# Designing a minibinder for peptide-methionine (S)-S-oxide reductase

The target is a bacterial peptide-methionine (S)-S-oxide reductase.

Target sequence: MERIGFGGGCHWCTEAVFQSIKGVVKVEQGWVSSFGDHSSYSEGVIVHFDSEIVSMEKLINIHLNTHSSKSNHRMREKYRSAIYVFDKEQEIRAKDFLIQFGQSCVTEVMAFKAFKPNEQKYLNYYQKHKLSPFSLRHIENKLSKVKDMYPKDVKG

Starting binder sequence: QDYYVPLYVTDDSEWVANVSIEEDDDGYTLIDIIIEDVETGKIYRVRVEVETEEAPRLIIEVEIDGKEYEIHLFYDEDTGELEADLVLVEQ

A model of the two together, with the target as the first chain:
Amino acid sequence: MERIGFGGGCHWCTEAVFQSIKGVVKVEQGWVSSFGDHSSYSEGVIVHFDSEIVSMEKLINIHLNTHSSKSNHRMREKYRSAIYVFDKEQEIRAKDFLIQFGQSCVTEVMAFKAFKPNEQKYLNYYQKHKLSPFSLRHIENKLSKVKDMYPKDVKG
Amino acid sequence: QDYYVPLYVTDDSEWVANVSIEEDDDGYTLIDIIIEDVETGKIYRVRVEVETEEAPRLIIEVEIDGKEYEIHLFYDEDTGELEADLVLVEQ
């Protein structure tokens, strides 16, 4: 059982994406902080996963392909594009994967500092609110992309 | 700064929003929202003040014709542009 953090999209979308992946056991949805210039809380999730079923690198790959990992806009710090790591081994593996992924990716590896959960009524947002305008317009588009790109990794 | 946005509603009603966002020097942001039901012309106004760090990710409760709604303001994660949803609160 390992955990890793992700930021870069709306935390309702990111929550739904990772909840759909085989081997993901729990997704904590809220805000994540790091150090230095990234000490503010930014929308994110903490993903708990069984490394015998899904690798950290697979989860990183899914994240990079399901958020605007190549876009820098003025609101990027509220949706900080990040992989939040909990130790040095994860840092090395995540940085190695980003080098391999290459290209004009703006995603950065950041040390995890703190997590602030969302209010209970907004947790598991897609599961509770499948017909909301946000779910229909944004979350379902991401879930469709995940199913198309990673058909063997999605549940159901 | 003023934004004109369509409100997305679960029951296919057409609504529009005019959202004015103004930061003050005290670290707060004033958000002034005027929403209009396109079919009836009814207008509702909501004004809130929040810490600038948290704006505009907001969920604001509004009662319209005896029903409870939430106005969700947030930035699009791809473009950084403001979006608004009007969400009926079940029950």

All structures and outcomes here are computer predictions, untested by experiment.

## Round 1

Problem: Binder Arg57, on strand 5, forms a salt bridge with target Glu43 and a hydrogen bond with target Tyr79. Which better describes the Arg57 to Met variant: a stronger binder than the starting design, or a weaker one?

Solution: A far weaker one, by prediction, with no reliable placement on the target. Methionine is long but uncharged, so it probably cannot replace arginine's polar interactions.

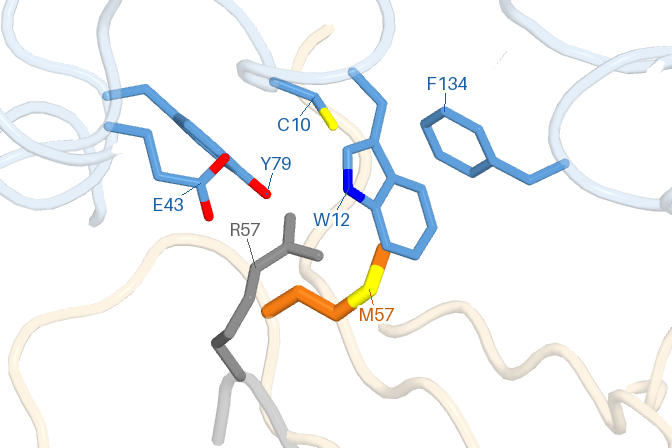
Arg57 to Met, laid onto the earlier design's pose near target Trp12, Glu43 and Tyr79, with the old side chain gray, the new one orange and target residues blue. In every panel, a dashed line is a polar contact in that particular model; only those that persist from model to model count as bonds in the text.

## Round 2

Problem: Binder Glu77, in a loop, lies against target Gly9 and Tyr79, hydrogen-bonds with Cys10 and His73, and forms a salt bridge with Lys142. Please excuse the basic question, but what does Glu77 to Trp do to affinity?

Solution: It sharply reduces predicted affinity, leaving the binding arrangement uncertain. A bulky, neutral ring is probably a poor fit where a carboxylate meets a backbone and a lysine.

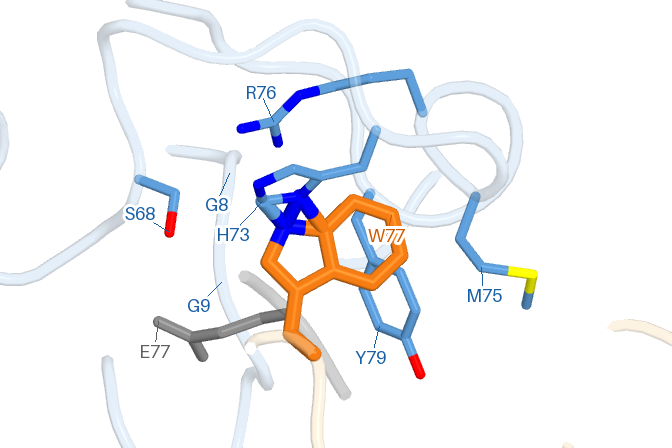
Glu77 to Trp, with target Gly9, Ser68, His73 and Tyr79.

## Round 3

Problem: Binder Tyr75, on strand 6, rests against target Met75 and hydrogen-bonds through its backbone to target Tyr79. How would you characterise the impact of Tyr75 to Trp on the bound state?

Solution: The modelled bound state is stabilised, and this variant becomes the current lead. Tryptophan keeps both interactions, and binder Pro56 settles against target Glu43, Lys78 and Tyr79. Hydrogen bonds from binder Glu53 to target Lys78 and binder Arg57 to target Tyr79 disappear. The larger ring may seat this region more snugly.

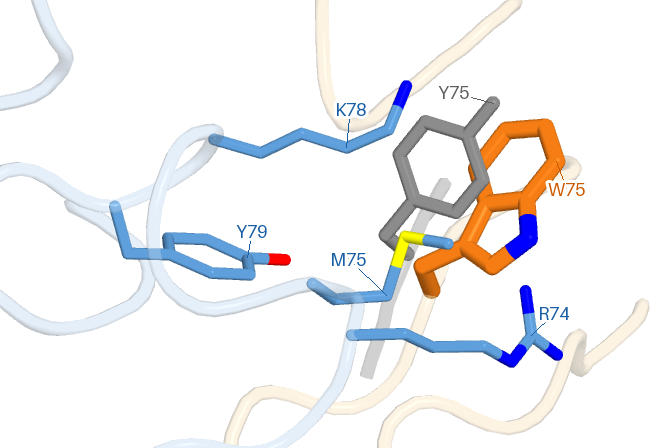
Tyr75 to Trp, with target Arg74, Met75, Lys78 and Tyr79.

## Round 4

Problem: Binder Asn18, on strand 2, has no lasting contact with the target. Would the Asn18 to Arg variant outcompete the current lead?

Solution: No, it is predicted to lose. Arginine makes no lasting contact either. Elsewhere, binder Ile59 gains contact with target Trp12 while binder Asp85 leaves target Pro133. These shifts do not clearly explain the loss.

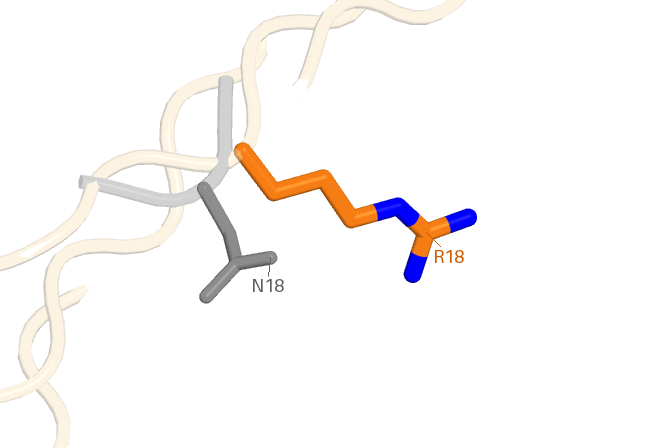
Asn18 to Arg, with no target residue near enough to draw.

## Round 5

Problem: Binder Glu54 sits in a loop without consistently touching the target. Would one anticipate the Glu54 to Gln variant to bind less well than the current lead?

Solution: No, comparable binding is predicted, and the lead stays as it is. Glutamine only grazes target Lys78, and binder Tyr8 loses contact with target Pro133. The charge at position 54 seems to matter little in this design.

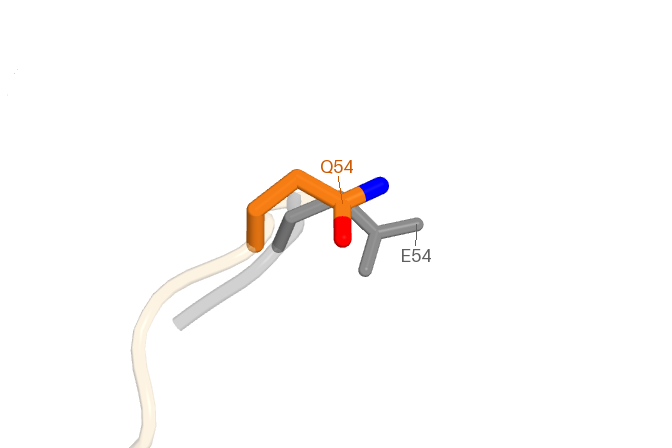
Glu54 to Gln, with no target residue near enough to draw.

## Round 6

Problem: Binder Thr10, in a loop, just brushes target Pro133. Would Thr10 to Glu be a gain or a loss for binding?

Solution: A predicted gain, so Glu10 joins Trp75 in the current lead. Glutamate lightly touches target Leu131, Ser132 and Pro133. Binder Phe74 gains contact with target Cys10, although binder Glu54 comes near the like-charged target Glu77. With no new salt bridge to explain it, the benefit may come from a small adjustment in fit.

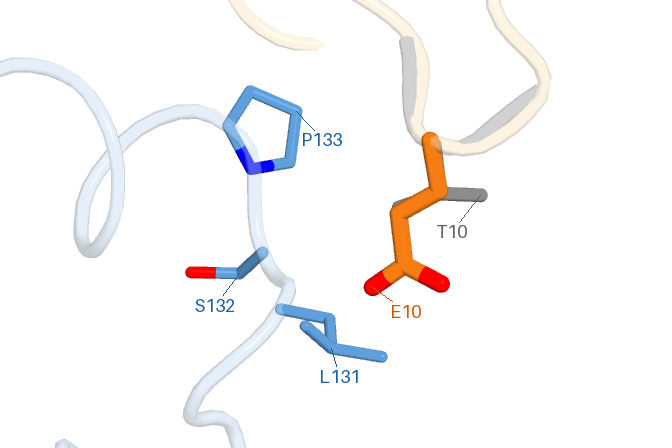
Thr10 to Glu, with target Leu131, Ser132 and Pro133.

## Round 7

Problem: In the current lead, binder Arg57 lies against target Trp12. Which better describes the Arg57 to Lys variant: a stronger binder or a weaker one?

Solution: A weaker one, as modelled. Lysine keeps the Trp12 contact and forms a salt bridge with target Glu43, but binder Ala55 loses its backbone hydrogen bond to target Lys78, and binder Pro56 leaves Glu43. Positive charge alone seems insufficient, so arginine's reach and flat tip may matter too.

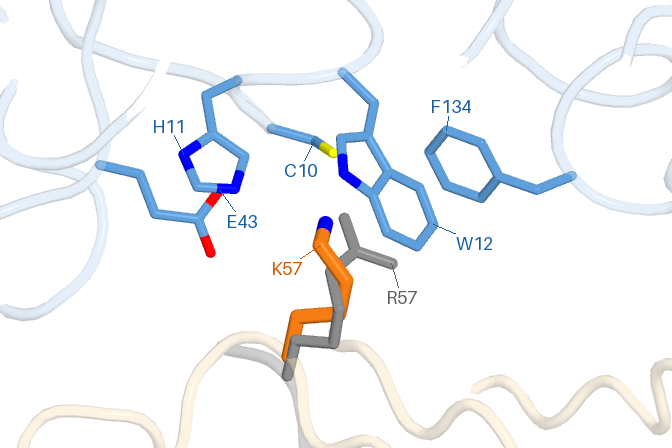
Arg57 to Lys, with target Cys10, Trp12, Glu43 and Phe134.

## Round 8

Problem: Binder Arg57 still rests on target Trp12. What does Arg57 to His do to affinity?

Solution: It reduces predicted affinity. Histidine touches target Cys10 and Trp12 and hydrogen-bonds to Glu43, but binder Ala55 and Trp75 both lose their hold on target Lys78. The shorter side chain may gain its own contacts at the expense of its neighbours'.

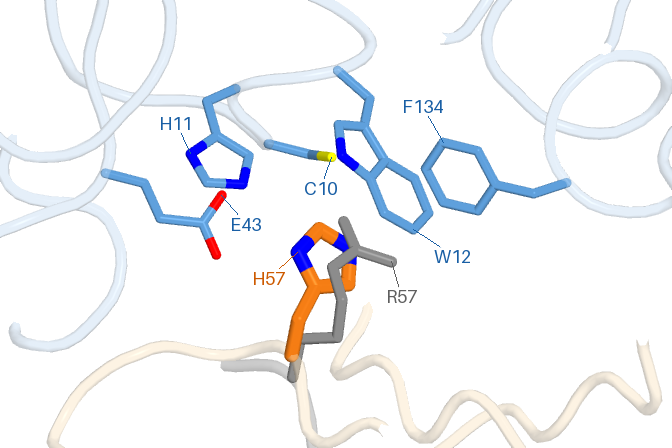
Arg57 to His, with target Cys10, His11, Trp12 and Glu43.

## Round 9

Problem: Binder Glu77 now hydrogen-bonds to the target backbone at Cys10 and Ser68, bonds through its own backbone to His73, touches Tyr79 and pairs with Lys142. How does Glu77 to Leu affect the bound state?

Solution: The computed bound state is destabilised. Leucine nestles against target His73 and Tyr79, but the hydrogen bonds and salt bridge are gone. Together with the tryptophan result, this suggests that hydrophobic contact cannot replace the carboxylate here.

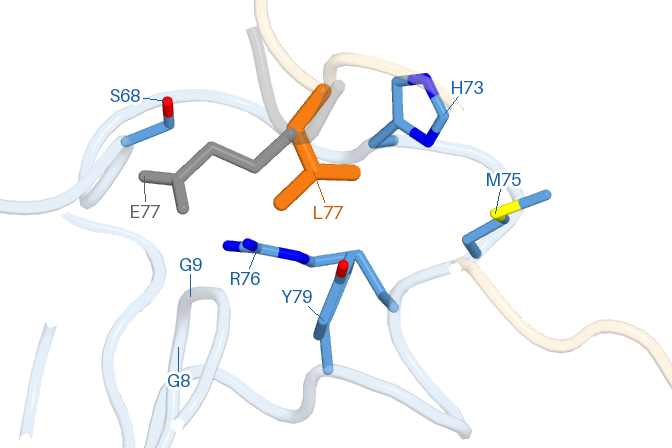
Glu77 to Leu, with target Gly9, Ser68, His73 and Tyr79.

## Round 10

Problem: Binder Glu83, on strand 7, makes a salt bridge with target Arg137 and a hydrogen bond with target His138. Would the Glu83 to Val variant outcompete the current lead?

Solution: No, it is expected to lose badly, and no dependable bound structure emerges. Valine is short and nonpolar, so it likely leaves both residues on this target helix without an important partner.

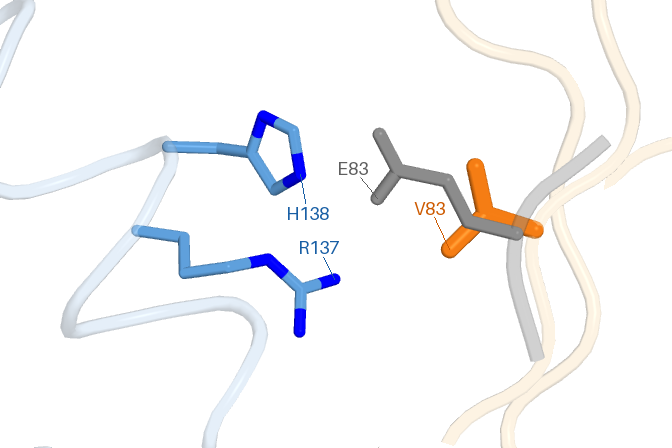
Glu83 to Val, with target Arg137 and His138.

## Round 11

Problem: Binder Val9, in a loop, has only glancing contact with target Pro133. Would one anticipate weaker binding from Val9 to Thr?

Solution: No, the prediction is about the same, and Val9 is kept. Threonine skims Pro133 just as valine does, and binder Glu54 no longer sits near target Glu77. The similar branched shape may be enough in this design.

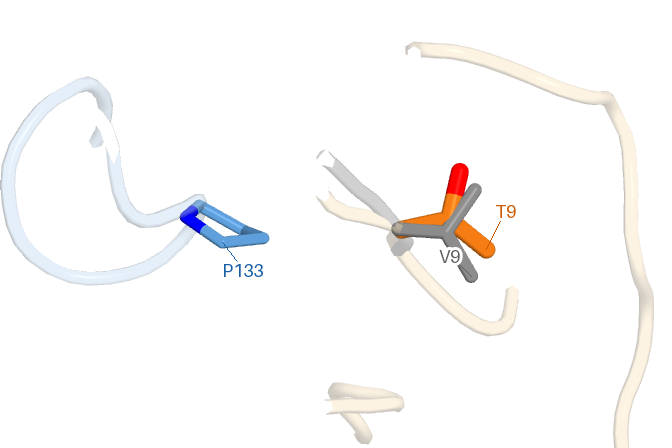
Val9 to Thr, with target Pro133.

## Round 12

Problem: Binder Arg57 has target Trp12 as its steady partner. Would Arg57 to Gln be a gain or a loss?

Solution: A large predicted loss. Glutamine touches target Cys10 and Trp12 and hydrogen-bonds to Glu43 and Tyr79, yet binder Ala55 loses its bond to target Lys78 and binder Pro56 leaves target Glu43. New hydrogen bonds apparently do not make up for arginine's length and charge.

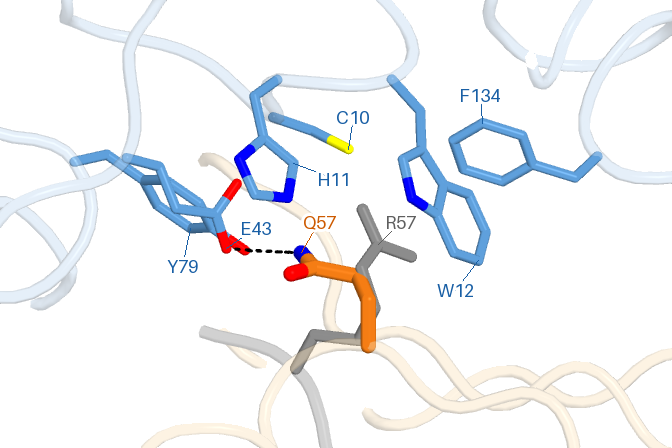
Arg57 to Gln, with target Cys10, Trp12, Glu43 and Tyr79.

## Round 13

Problem: Binder Glu70, on strand 6, forms a salt bridge with target Lys121 and a hydrogen bond with target Tyr122. Is the Glu70 to Lys variant a stronger binder than the current lead, or a weaker one?

Solution: It is predicted to be weaker. Lysine only grazes Tyr122 and brings a positive charge toward Lys121. Binder Glu61 pairs with Lys121 instead, but this seems not to compensate for the lost glutamate.

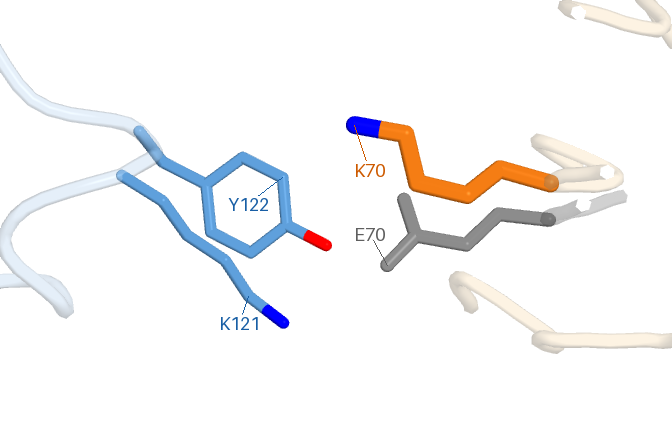
Glu70 to Lys, with target Lys121 and Tyr122.

## Round 14

Problem: Binder Glu83 pairs with target Arg137 and hydrogen-bonds to target His138. Forgive the simple question, but what does Glu83 to Arg do to affinity?

Solution: Computed affinity falls steeply, and the binder cannot be placed with any certainty. Arginine would probably repel target Arg137. Since neutral valine also fares very poorly, losing the acid may be damaging enough by itself.

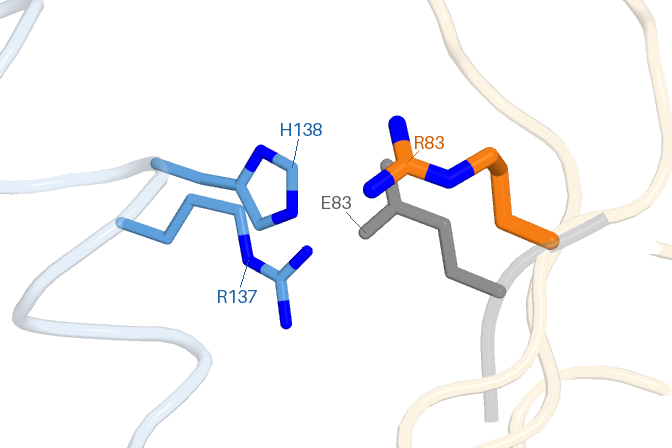
Glu83 to Arg, with target Arg137 and His138.

## Round 15

Problem: Binder Glu70 links to target Lys121 and Tyr122. What is the impact of Glu70 to Gly on the bound state?

Solution: The predicted bound state is less stable. Glycine makes no lasting target contact, and binder Glu61 again takes up target Lys121. Glycine may also loosen the strand, but the explanation shared with lysine is the loss of glutamate's polar interactions.

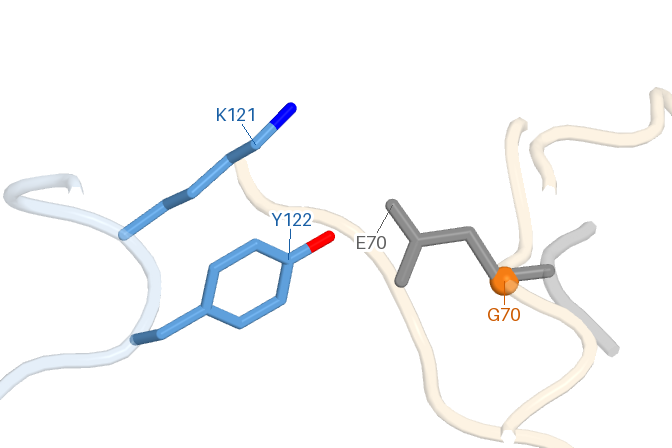
Glu70 to Gly, with target Lys121 and Tyr122.

## Round 16

Problem: Binder Arg57 sits against the ring of target Trp12. Would the Arg57 to Tyr variant outcompete the current lead?

Solution: No, it is predicted to fall far behind. Tyrosine still touches Trp12, but binder Ala55, Pro56 and Phe74 lose contacts with target Lys78, Glu43 and Cys10, respectively. The heaviest losses at position 57 come from Met, Gln and Tyr, none of which can carry a positive charge, suggesting that charge matters alongside shape.

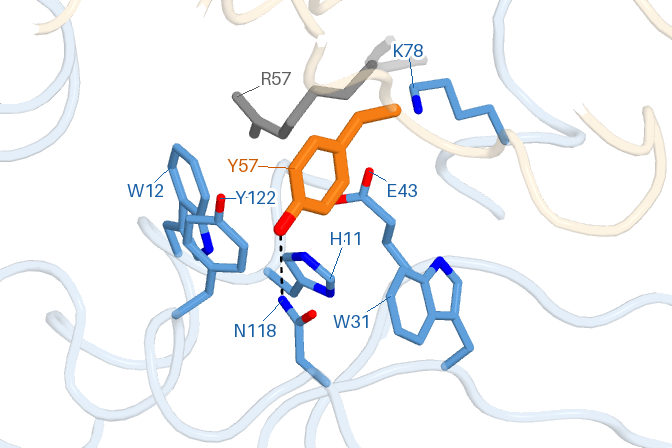
Arg57 to Tyr, with target Trp12, Trp31, Glu43 and Tyr122.

## Round 17

Problem: Binder Asp78, in a loop, hydrogen-bonds to target Ser68. Would one anticipate the Asp78 to Phe variant to bind less well than the current lead?

Solution: No, better binding is predicted, and Phe78 is carried forward. Its ring lies against target His67 and Ser68. Binder Glu77 picks up a hydrogen bond to the Ser68 side chain, and binder Arg57 gains contact with target Phe134. The ring probably adds buried surface while its neighbour takes over the polar role.

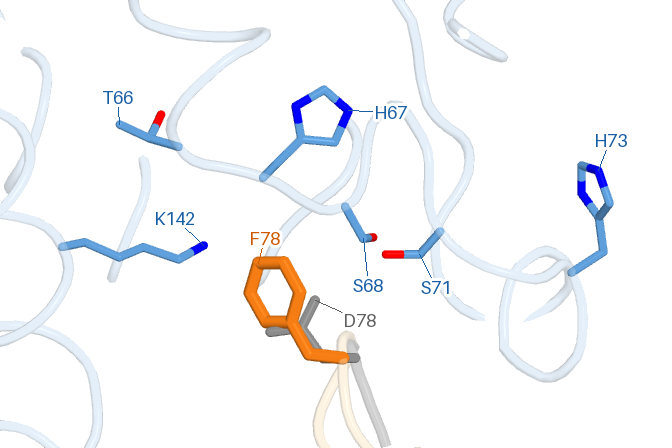
Asp78 to Phe, with target Thr66, His67, Ser68 and Lys142.

## Round 18

Problem: In the current lead, which now carries Phe78, binder Val9 still just brushes target Pro133. Would Val9 to Thr be a gain or a loss here?

Solution: A large loss, by prediction, so Val9 stays. Threonine keeps the light Pro133 contact, but binder Glu54, Ala55 and Trp75 all lose interactions with target Lys78. The local contacts do not explain why this mutation is neutral in round 11 and costly here; its effect may depend on the rest of the sequence.

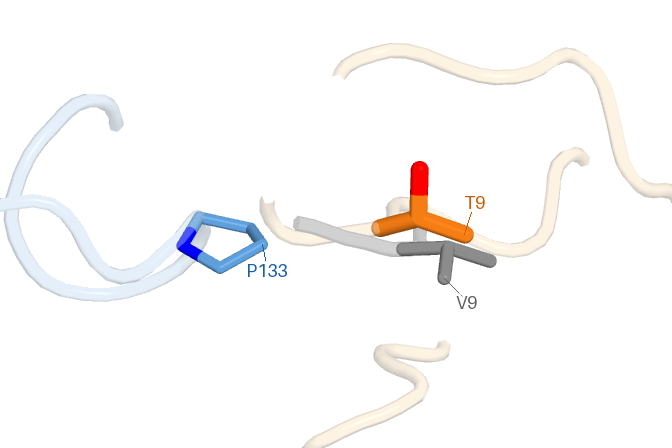
Val9 to Thr, with target Pro133.

## The final design

The best design comes from round 17 and combines Tyr75 to Trp, Thr10 to Glu and Asp78 to Phe. It is predicted to bind far better than the starting design, with a confidently modelled interface.

Final binder sequence: QDYYVPLYVEDDSEWVANVSIEEDDDGYTLIDIIIEDVETGKIYRVRVEVETEEAPRLIIEVEIDGKEYEIHLFWDEFTGELEADLVLVEQ

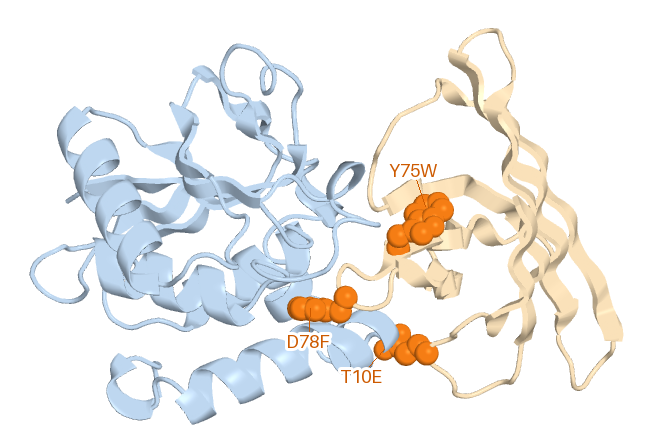
The final complex, with the target pale blue, the binder pale orange and side chains that differ from the start as orange spheres.

## What this target wants from a binder

The predictions favor acids facing the target's basic residues: binder Glu83 at target Arg137 and His138, binder Glu77 at target Lys142 and Ser68, and binder Glu70 at target Lys121 and Tyr122. At binder position 57, against target Trp12 and Phe134, they favor arginine over every alternative tried.

They also favor large aromatics, with binder Trp75 on target Met75 and Lys78, and binder Phe78 on target His67 and Ser68. Glutamate is preferred to threonine at binder position 10, for less clear reasons. Binder Tyr8, Ala55, Pro56, Ile59, His72, Phe74 and Asp85 also contribute to the modelled interface, but their side-chain preferences are untested.

The predictions argue against removing or reversing the charge at binder positions 57, 70, 77 and 83, and against disturbing the contacts with target Lys78, which many weaker variants lose. They also caution against assuming that peripheral positions are free to change, as binder Asn18 and Val9 show.